# Fitting a nanobody to a helical site on a bacterial LprI-domain protein

A surface that mixes oily side chains with polar and charged ones poses a chemical problem: a binder must cover the oily parts without burying polar groups that have no partner. This largely helical site belongs to a bacterial lysozyme inhibitor LprI N-terminal domain-containing protein.

Target sequence: MNSFKNLLTPAQERRLLALQSWHRAFENRALRMSCPDTYHEELLRQADEMDRRGIVDWEEWRDLRVEADQAYLRAVAGEDYHTVEPRKTMCETSILSADSNII

Starting nanobody: EVQLVESGGGLVQPGGSLTLSCAASGSISSIAIMAWYRQAPGKKRELVAGISARGFTNYMDSVKGRFTISRDNAKNSVYLQMNSLRAEDTAVYYCWALAIPSVSRGVVDYWGQGTLVTVSS

This is the structural model for those sequences.
Amino acid sequence: MNSFKNLLTPAQERRLLALQSWHRAFENRALRMSCPDTYHEELLRQADEMDRRGIVDWEEWRDLRVEADQAYLRAVAGEDYHTVEPRKTMCETSILSADSNII
Amino acid sequence: EVQLVESGGGLVQPGGSLTLSCAASGSISSIAIMAWYRQAPGKKRELVAGISARGFTNYMDSVKGRFTISRDNAKNSVYLQMNSLRAEDTAVYYCWALAIPSVSRGVVDYWGQGTLVTVSS
């Protein structure tokens, strides 16, 4: 046995890392506020990946998707108070441009 | 919502012994790992010992053979038996706990307020 890291089984470690990643994405307020559709899609993608890899069971997968839906609905309701242009249109364009180089 | 309460710190002579205790209180989910950290003045906080729910343990090299970590899962408590204490063991000792990651709360860890251990002749 070496460091503190060996206190978890491989399955526990995979689950810790996956849920940490999902919750980091969930707490990404900048993306949620500016690009709620992209934010929502990423949360669903990660939840579905965890299900495919057997990290979560059916009920846990459902709960992740429900949390993503609820966060999305809160984000778009907040954007309705300041709507000048749909953010998802601008965000999708910006994200595609930013992946490679220039926006 | 969850609090860690340490006890057992104090002043002890070199070669002496102390037992530190830490209990989790409040609304408690399953705890995957409990651990002790310490921080001496002017130094970074360092992991001293950790224990998993199944009883696997890990120790920093300088305390192996002198310190023993144990836990009581029914009470969500962890203990550190410190024997053959040395001046360099003087530090504030912090209890730490890692909850089993859940979809609703993600990865959550908790820190205690710390308990001072002073080893002085």
């Amino acid at each position: 046995m070496n460091s503190f890291k060996n206190l978890l089984t491989p399955a526990q470690e995979r689950r810790l890392l996956a849920l940490q990643s999902w919750h980091r994405a969930f707490e990404n307020r900048a993306l949620r506020m500016s690009c709620p559709d992209t934010y929502h899609e990423e949360l669903l993608r990660q939840a579905d990946e965890m299900d495919r890899r057997g990290i979560v069971d059916w009920e846990e997968w459902r709960d992740l998707r429900v949390e993503a839906d609820q966060a999305y609905l809160r984000a778009v309701a907040g954007e309705d108070y300041h709507t000048v242009e749909p953010r998802k249109t601008m965000c999708e364009t910006s994200i595609l441009s930013a992946d490679s180089n220039i926006i | 919502e969850v609090q860690l309460v340490e006890s057992g710190g104090g002043l002890v002579q070199p070669g002496g012994s102390l037992t530190l205790s830490c209990a989790a209180s409040g609304s408690i989910s399953s705890i995957a790992i409990m651990a002790w950290y310490r921080q001496a003045p002017g130094k970074k906080r360092e992991l001293v010992a950790g224990i998993s729910a199944r009883g696997f343990t890990n120790y920093m090299d300088s305390v192996k053979g002198r310190f023993t970590i144990s836990r009581d899962n029914a009470k969500n408590s962890v203990y550190l038996q410190m024997n053959s204490l040395r001046a360099e063991d003087t530090a504030v000792y912090y209890c730490w706990a890692l909850a089993i990651p859940s979809v609703s709360r993600g990865v959550v860890d908790y820190w205690g307020q710390g308990t001072l251990v002073t080893v002085s002749s």

All structures here are modelled, so every effect on binding is a prediction and not a measurement. Numbering runs sequentially along each chain, with no antibody scheme. Every swap is in the nanobody, whose binding loops are CDR1, CDR2 and CDR3. Each candidate is compared with the baseline, the best design so far.

## Serine 52 to threonine

Ser52 in CDR2 rests against the target's Leu7. Before threonine goes on the order sheet, does it hurt binding?

Prediction: Yes, modelled binding suffers.

The candidate has no reliable placement on the target, so its contacts are unknown. Threonine's extra methyl group may crowd a close fit.

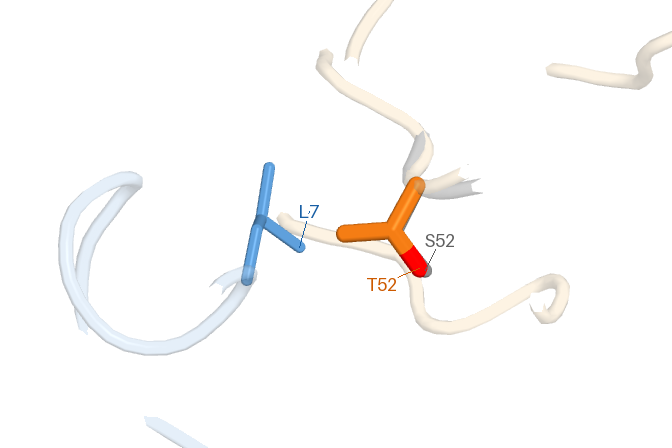
Serine 52 to threonine is overlaid on the baseline pose beside target Leu7, with the old side chain gray, the new one orange and target residues blue. Throughout, dashed lines are the polar contacts of just the one model drawn; the description keeps to bonds found in a majority of the models.

## Valine 103 to proline

Val103 in CDR3 lies against target Glu60, Asp63 and Leu64, and its backbone hydrogen-bonds to His23. Briefly, what does proline do to binding?

Prediction: It is expected to impair it.

No trustworthy complex emerges. Proline restricts the backbone and lacks an amide hydrogen, either of which could disturb the bond to target His23.

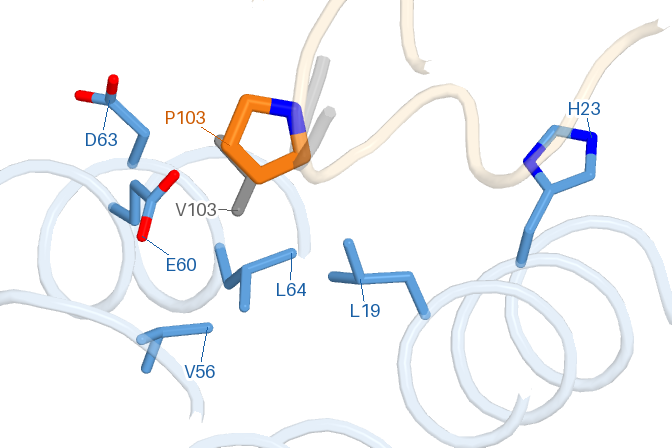
Valine 103 to proline is shown with target Leu19, His23, Val56, Glu60, Asp63 and Leu64.

## Serine 102 to glycine

Ser102 in CDR3 grazes target Arg15, Leu19 and His23. What is the call on glycine: keep, cut or indifferent?

Prediction: Cut; computed binding worsens.

The binding geometry is uncertain. Glycine may loosen the loop, making it costlier to hold in shape.

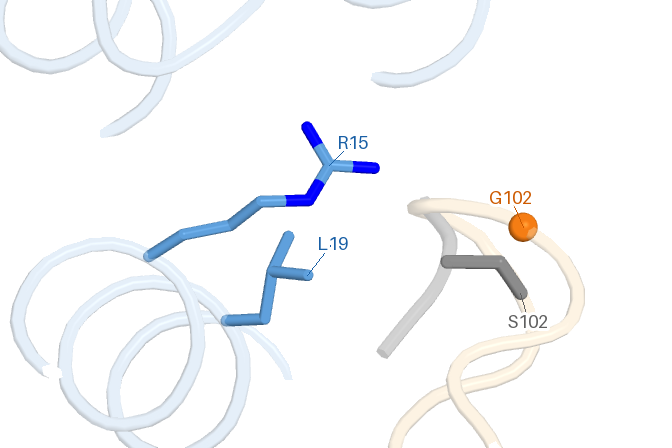
Serine 102 to glycine appears beside target Arg15 and Leu19.

## Asparagine 58 to lysine and tryptophan 96 to threonine

Asn58 in CDR2 hydrogen-bonds to the backbone of target Ser3, while Trp96 in CDR3 presses on target Phe4. Is this pair a gain or a loss for binding?

Prediction: Seemingly a loss.

No dependable pose is found. Threonine probably covers Phe4 less well than tryptophan's broad rings, and lysine may forfeit the hydrogen bond, but their effects cannot be separated.

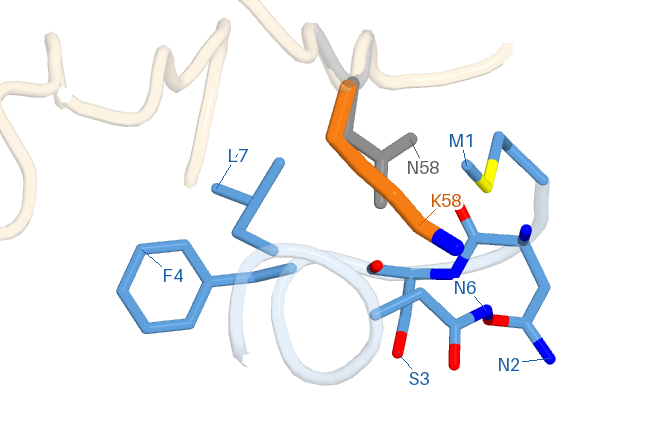
Asparagine 58 to lysine is overlaid on the baseline pose near target Asn2, Ser3 and Phe4.

## Glycine 50 to proline and alanine 53 to serine

In CDR2, Gly50 only brushes target Leu7, and Ala53 has no lasting contact. If these swaps were the only differences from the baseline, would binding remain the same?

Prediction: No, it is predicted to increase, and both swaps enter the baseline.

Pro50 sits against target Phe4 and Leu7, and Ser53 just reaches Gln12. The binder's Ile100 gains contact with target Gln12, while its Asn58 loses the bond to Ser3. Proline's ring plausibly adds nonpolar cover, though neither swap is tested alone.

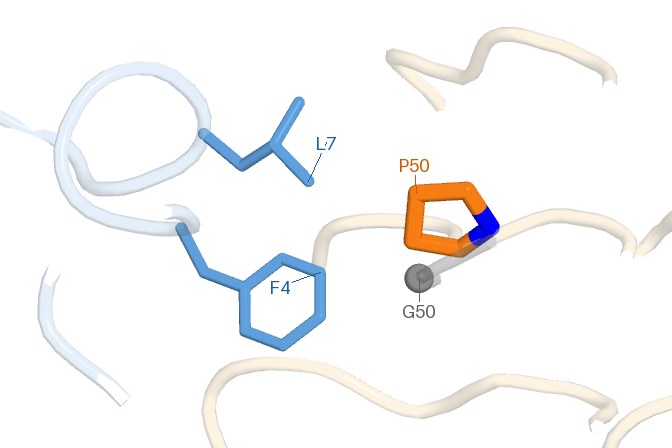
Glycine 50 to proline is shown with target Phe4 and Leu7.

## Isoleucine 33 to tyrosine

Ile33 in CDR1 nestles among target Phe4, Leu7 and Leu8. Is tyrosine favourable or unfavourable for binding?

Prediction: Strongly unfavourable in the model.

The candidate cannot be placed with confidence. This oily cluster probably has no room for a long aromatic side chain with a polar tip.

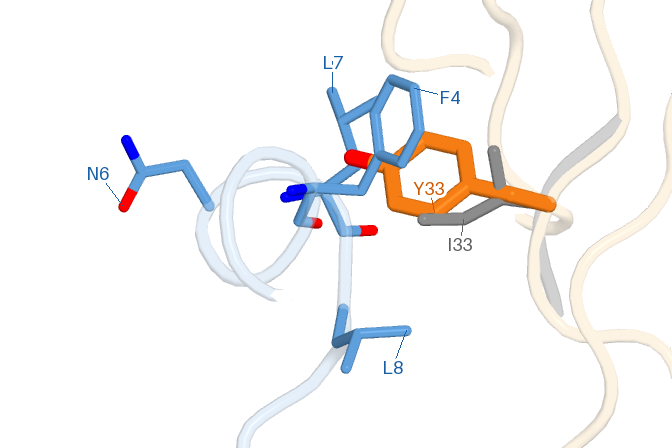
Isoleucine 33 to tyrosine is overlaid on the baseline pose among target Phe4, Asn6, Leu7 and Leu8.

## Serine 102 to methionine

In the current baseline, Ser102 makes a backbone hydrogen bond to target His23. Before methionine is ordered, does it hurt binding?

Prediction: Yes, predicted binding suffers badly.

The new contacts are unresolved. Since glycine also loses here, the loop may need a residue that is small without being too flexible.

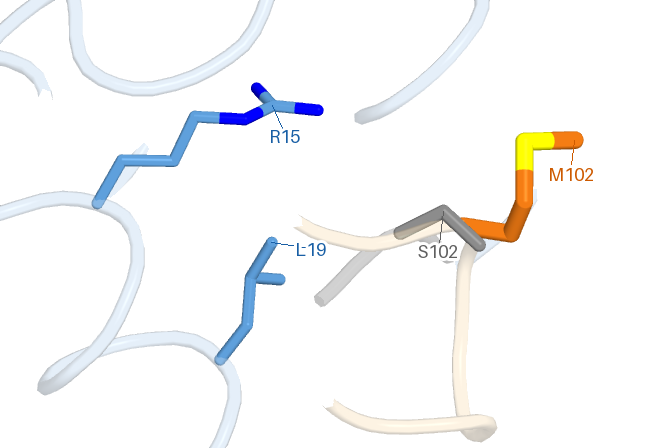
Serine 102 to methionine appears beside target Arg15 and Leu19.

## Isoleucine 100 to histidine

Ile100 in CDR3 leans on target Gln12 and Arg15. In brief, how does histidine affect binding?

Prediction: It sharply impairs modelled binding.

No convincing arrangement appears. The carbon stretches of glutamine and arginine may suit an aliphatic neighbour better than a polar ring.

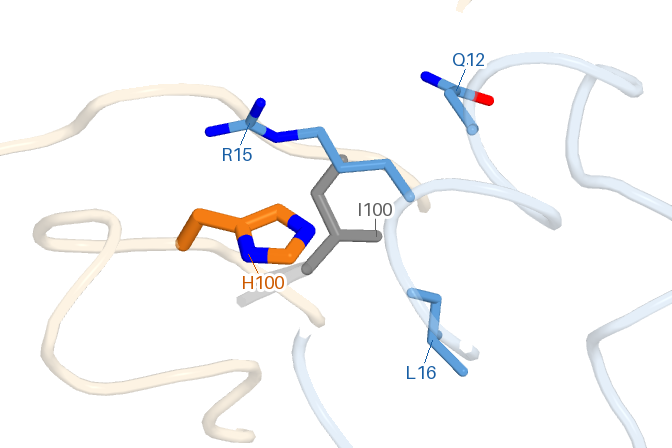
Isoleucine 100 to histidine is overlaid on the baseline pose near target Gln12, Arg15 and Leu16.

## Alanine 32 to serine

Ala32 in CDR1 lightly touches target Leu8 and Gln12. Keep serine, cut it, or stay indifferent?

Prediction: Cut; expected binding worsens greatly.

There is no reliable structure to explain so large an effect. A hydroxyl may be costly to bury near the target's leucine.

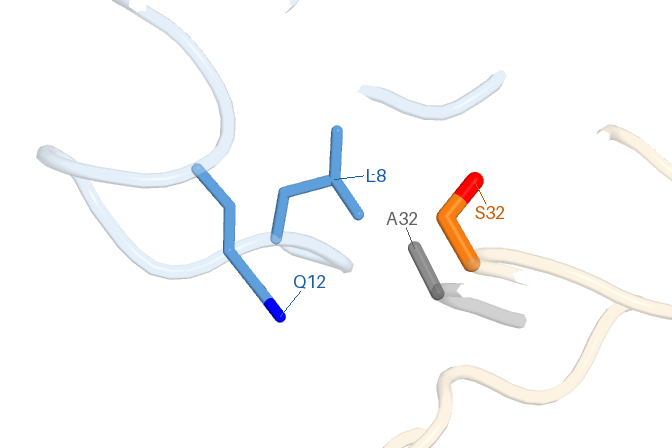
Alanine 32 to serine is shown with target Leu8 and Gln12.

## Serine 102 to glycine and glycine 106 to isoleucine

Both CDR3 residues meet target His23, Ser102 through a backbone hydrogen bond and Gly106 only faintly. Is this candidate a gain or a loss for binding?

Prediction: Seemingly a heavy loss.

Its placement is uncertain. Glycine at 102 loses on the earlier baseline too, and isoleucine may further strain the loop, but its share is unknown.

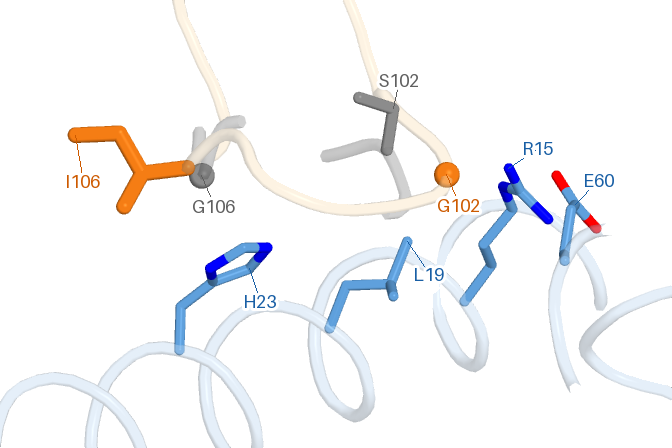
Serine 102 to glycine and glycine 106 to isoleucine appear with target Arg15, Leu19, His23 and Glu60.

## Leucine 98 to proline and arginine 105 to glycine

In CDR3, Leu98 has no consistent target contact, while the backbone of Arg105 hydrogen-bonds to target His23. With only these swaps, would binding stay the same?

Prediction: No, it is expected to fall steeply.

Modelling yields no secure pose. Both swaps change which backbone shapes are accessible, so either could distort CDR3.

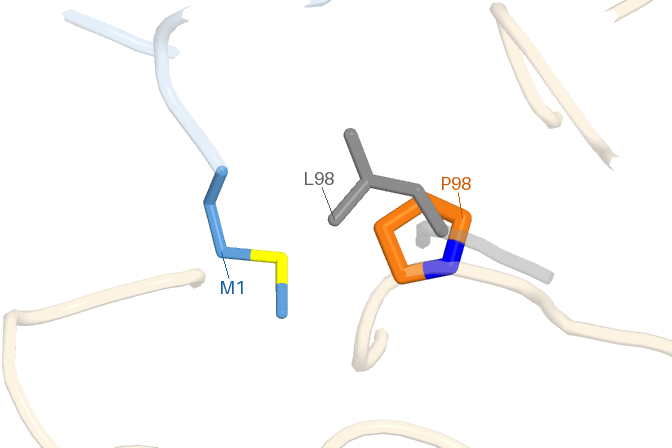
Leucine 98 to proline is overlaid on the baseline pose beside target Met1.

## Phenylalanine 56 to tyrosine and isoleucine 100 to tyrosine

Phe56 in CDR2 skims target Leu7, and the binder's Ile100 rests on target Gln12 and Arg15. Are two tyrosines favourable or unfavourable?

Prediction: Unfavourable for computed binding.

Tyr56 grazes target Asn6 and Leu7, and Tyr100 keeps isoleucine's partners, but the binder's Ser102 loses its backbone bond to His23. A ring at 100 may displace the loop, which would fit the histidine result, although Tyr56 could also contribute.

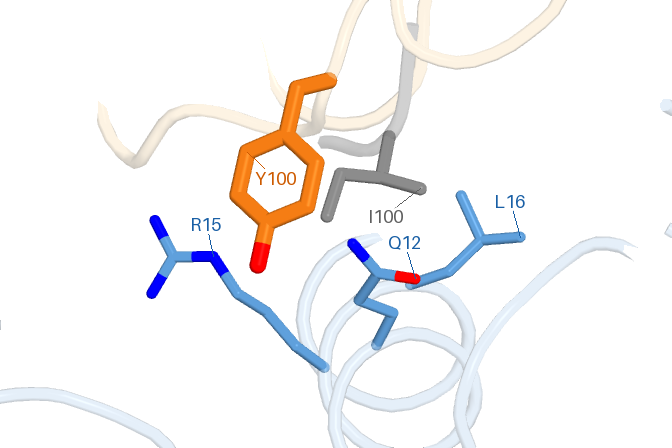
Isoleucine 100 to tyrosine is shown with target Gln12, Arg15 and Leu16.

## Serine 52 to arginine and aspartate 109 to lysine

Ser52 contacts target Leu7, while Asp109 in CDR3 has no regular partner on the target. Before this pair goes on order, does it hurt binding?

Prediction: Yes, modelled binding suffers severely.

The complex is poorly defined. Arginine may crowd Leu7, as suspected for threonine, but the charge reversal at 109 could matter too.

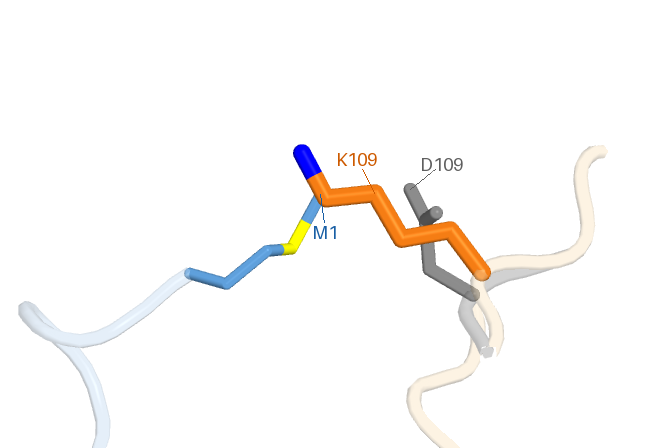
Aspartate 109 to lysine is overlaid on the baseline pose near target Met1.

## Alanine 32 to leucine

The small Ala32 of CDR1 scarcely reaches target Leu8 and Gln12. Briefly, what does leucine mean for binding?

Prediction: It improves predicted binding and joins the baseline.

Leu32 settles against target Gln12 and Leu16, and the nanobody shifts. Its Ser53 now hydrogen-bonds to Gln12, and its Ile100 and Val103 reach target Leu19. In exchange, Ile100 leaves Gln12, and the binder's Pro101 comes away from Leu16 and Leu19.

Given the loss with serine, this position seems to reward nonpolar reach toward the helix, though the repositioning may supply part of the gain.

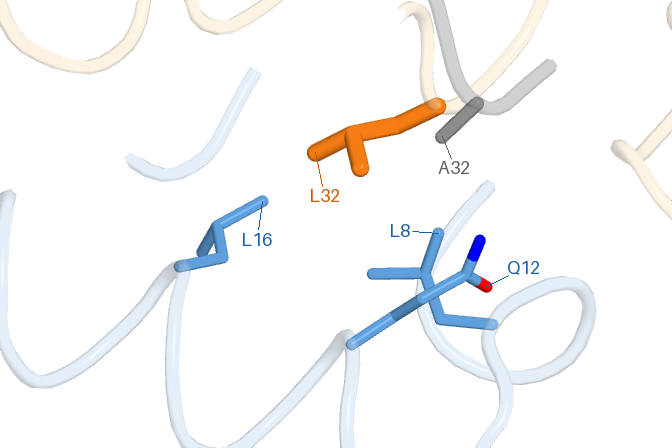
Alanine 32 to leucine is shown with target Leu8, Gln12 and Leu16.

## Serine 104 to threonine

Ser104 in CDR3 lies against target Glu67 and makes a backbone hydrogen bond to His23. What is the call on threonine: keep, cut or indifferent?

Prediction: Keep; computed binding improves, and this becomes the baseline.

Thr104 retains both interactions and adds target Asp63 and Leu64. The extra methyl group probably fills space along that helix, while the hydroxyl still suits the acidic surroundings.

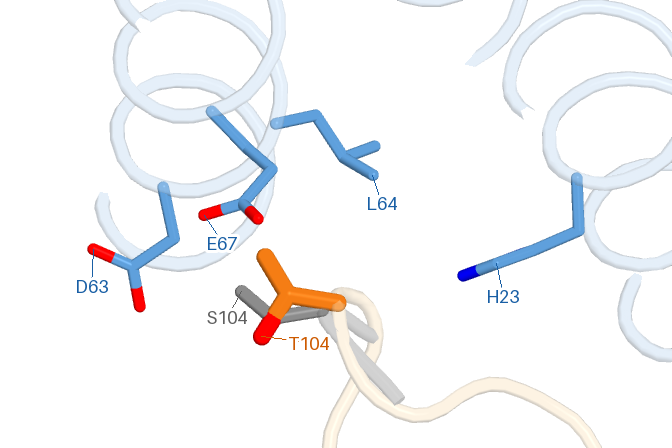
Serine 104 to threonine appears with target His23, Asp63, Leu64 and Glu67.

## Glycine 106 to threonine

Gly106 in CDR3 makes only glancing contact with target His23. Is threonine favourable or unfavourable?

Prediction: Very unfavourable for modelled binding.

No credible pose results. The loop may need glycine's small size or unusual backbone angles, which would also fit the loss in the candidate carrying isoleucine here.

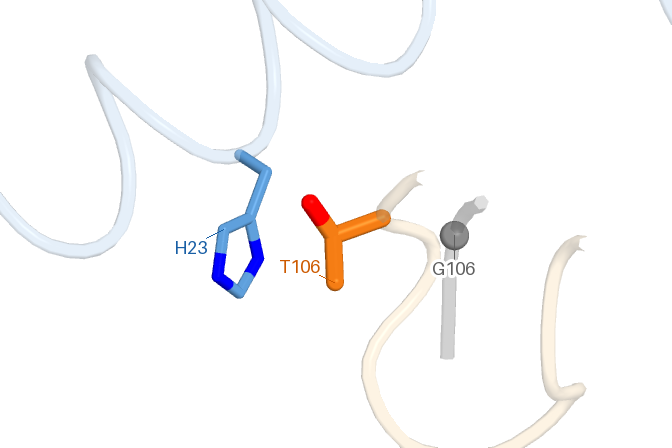
Glycine 106 to threonine is shown beside target His23.

## Leucine 32 to isoleucine and arginine 54 to serine

Leu32 now fits against target Leu8, Gln12 and Leu16, and Arg54 in CDR2 rests on target Thr9. Is this pair a gain or a loss for binding?

Prediction: Seemingly neither; it is a wash, and the baseline stays.

Ile32 touches the same residues more lightly, and Ser54 has no stable contact. The binder's Ile33 loses target Leu7, and its Ser53 loses the bond to Gln12. These thinner contacts do not explain the level outcome.

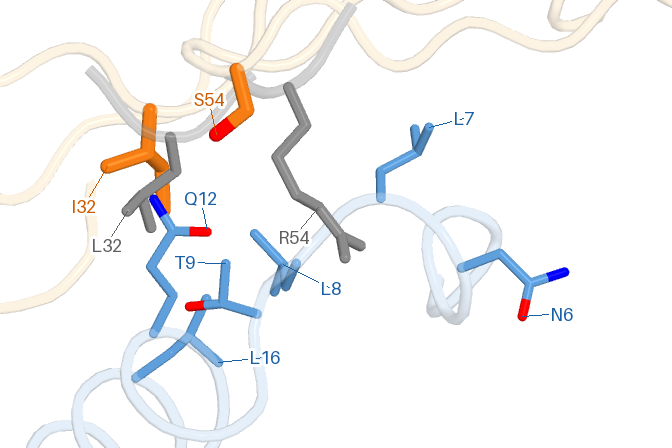
Leucine 32 to isoleucine and arginine 54 to serine appear near target Leu7, Leu8, Thr9, Gln12 and Leu16.

## What this target wants from a binder

The best design carries Leu32, Pro50, Ser53 and Thr104. It is predicted to bind far better than the start, and its interface is modelled with confidence.

Final sequence: EVQLVESGGGLVQPGGSLTLSCAASGSISSILIMAWYRQAPGKKRELVAPISSRGFTNYMDSVKGRFTISRDNAKNSVYLQMNSLRAEDTAVYYCWALAIPSVTRGVVDYWGQGTLVTVSS

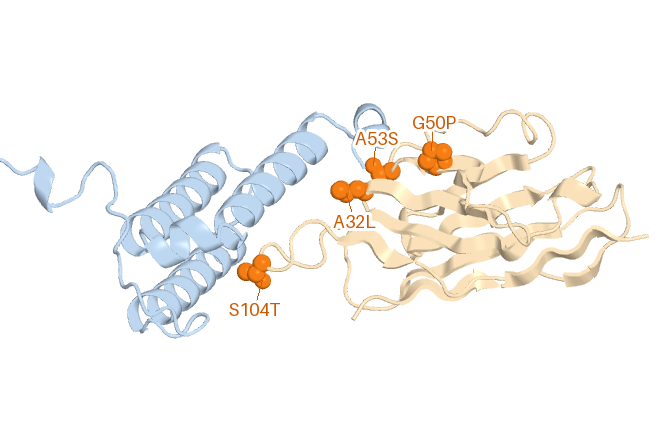
The whole final complex shows the target in pale blue and the binder in pale orange, with side chains that differ from the start as orange spheres.

The predictions favour close nonpolar cover over target Phe4, Leu7 and Leu8, supplied by the binder's Ile33, Leu47, Pro50 and Trp96, with a small serine at 52. Along the target helix from Gln12 to Gln20, they favour aliphatic side chains at binder positions 32 and 100, accompanied by Val107 and a hydrogen bond from Ser53. Around target His23 and the acidic helix bearing Leu64, they favour compact, branched Val103 and Thr104, whose backbones bond to His23.

The swaps to avoid, on these predictions, are aromatic rings at 33 or 100, serine at 32, extra bulk at 52, proline at 103, and replacements for Ser102 or Gly106. A residue that hardly touches the target can still matter, perhaps by shaping the loop that does.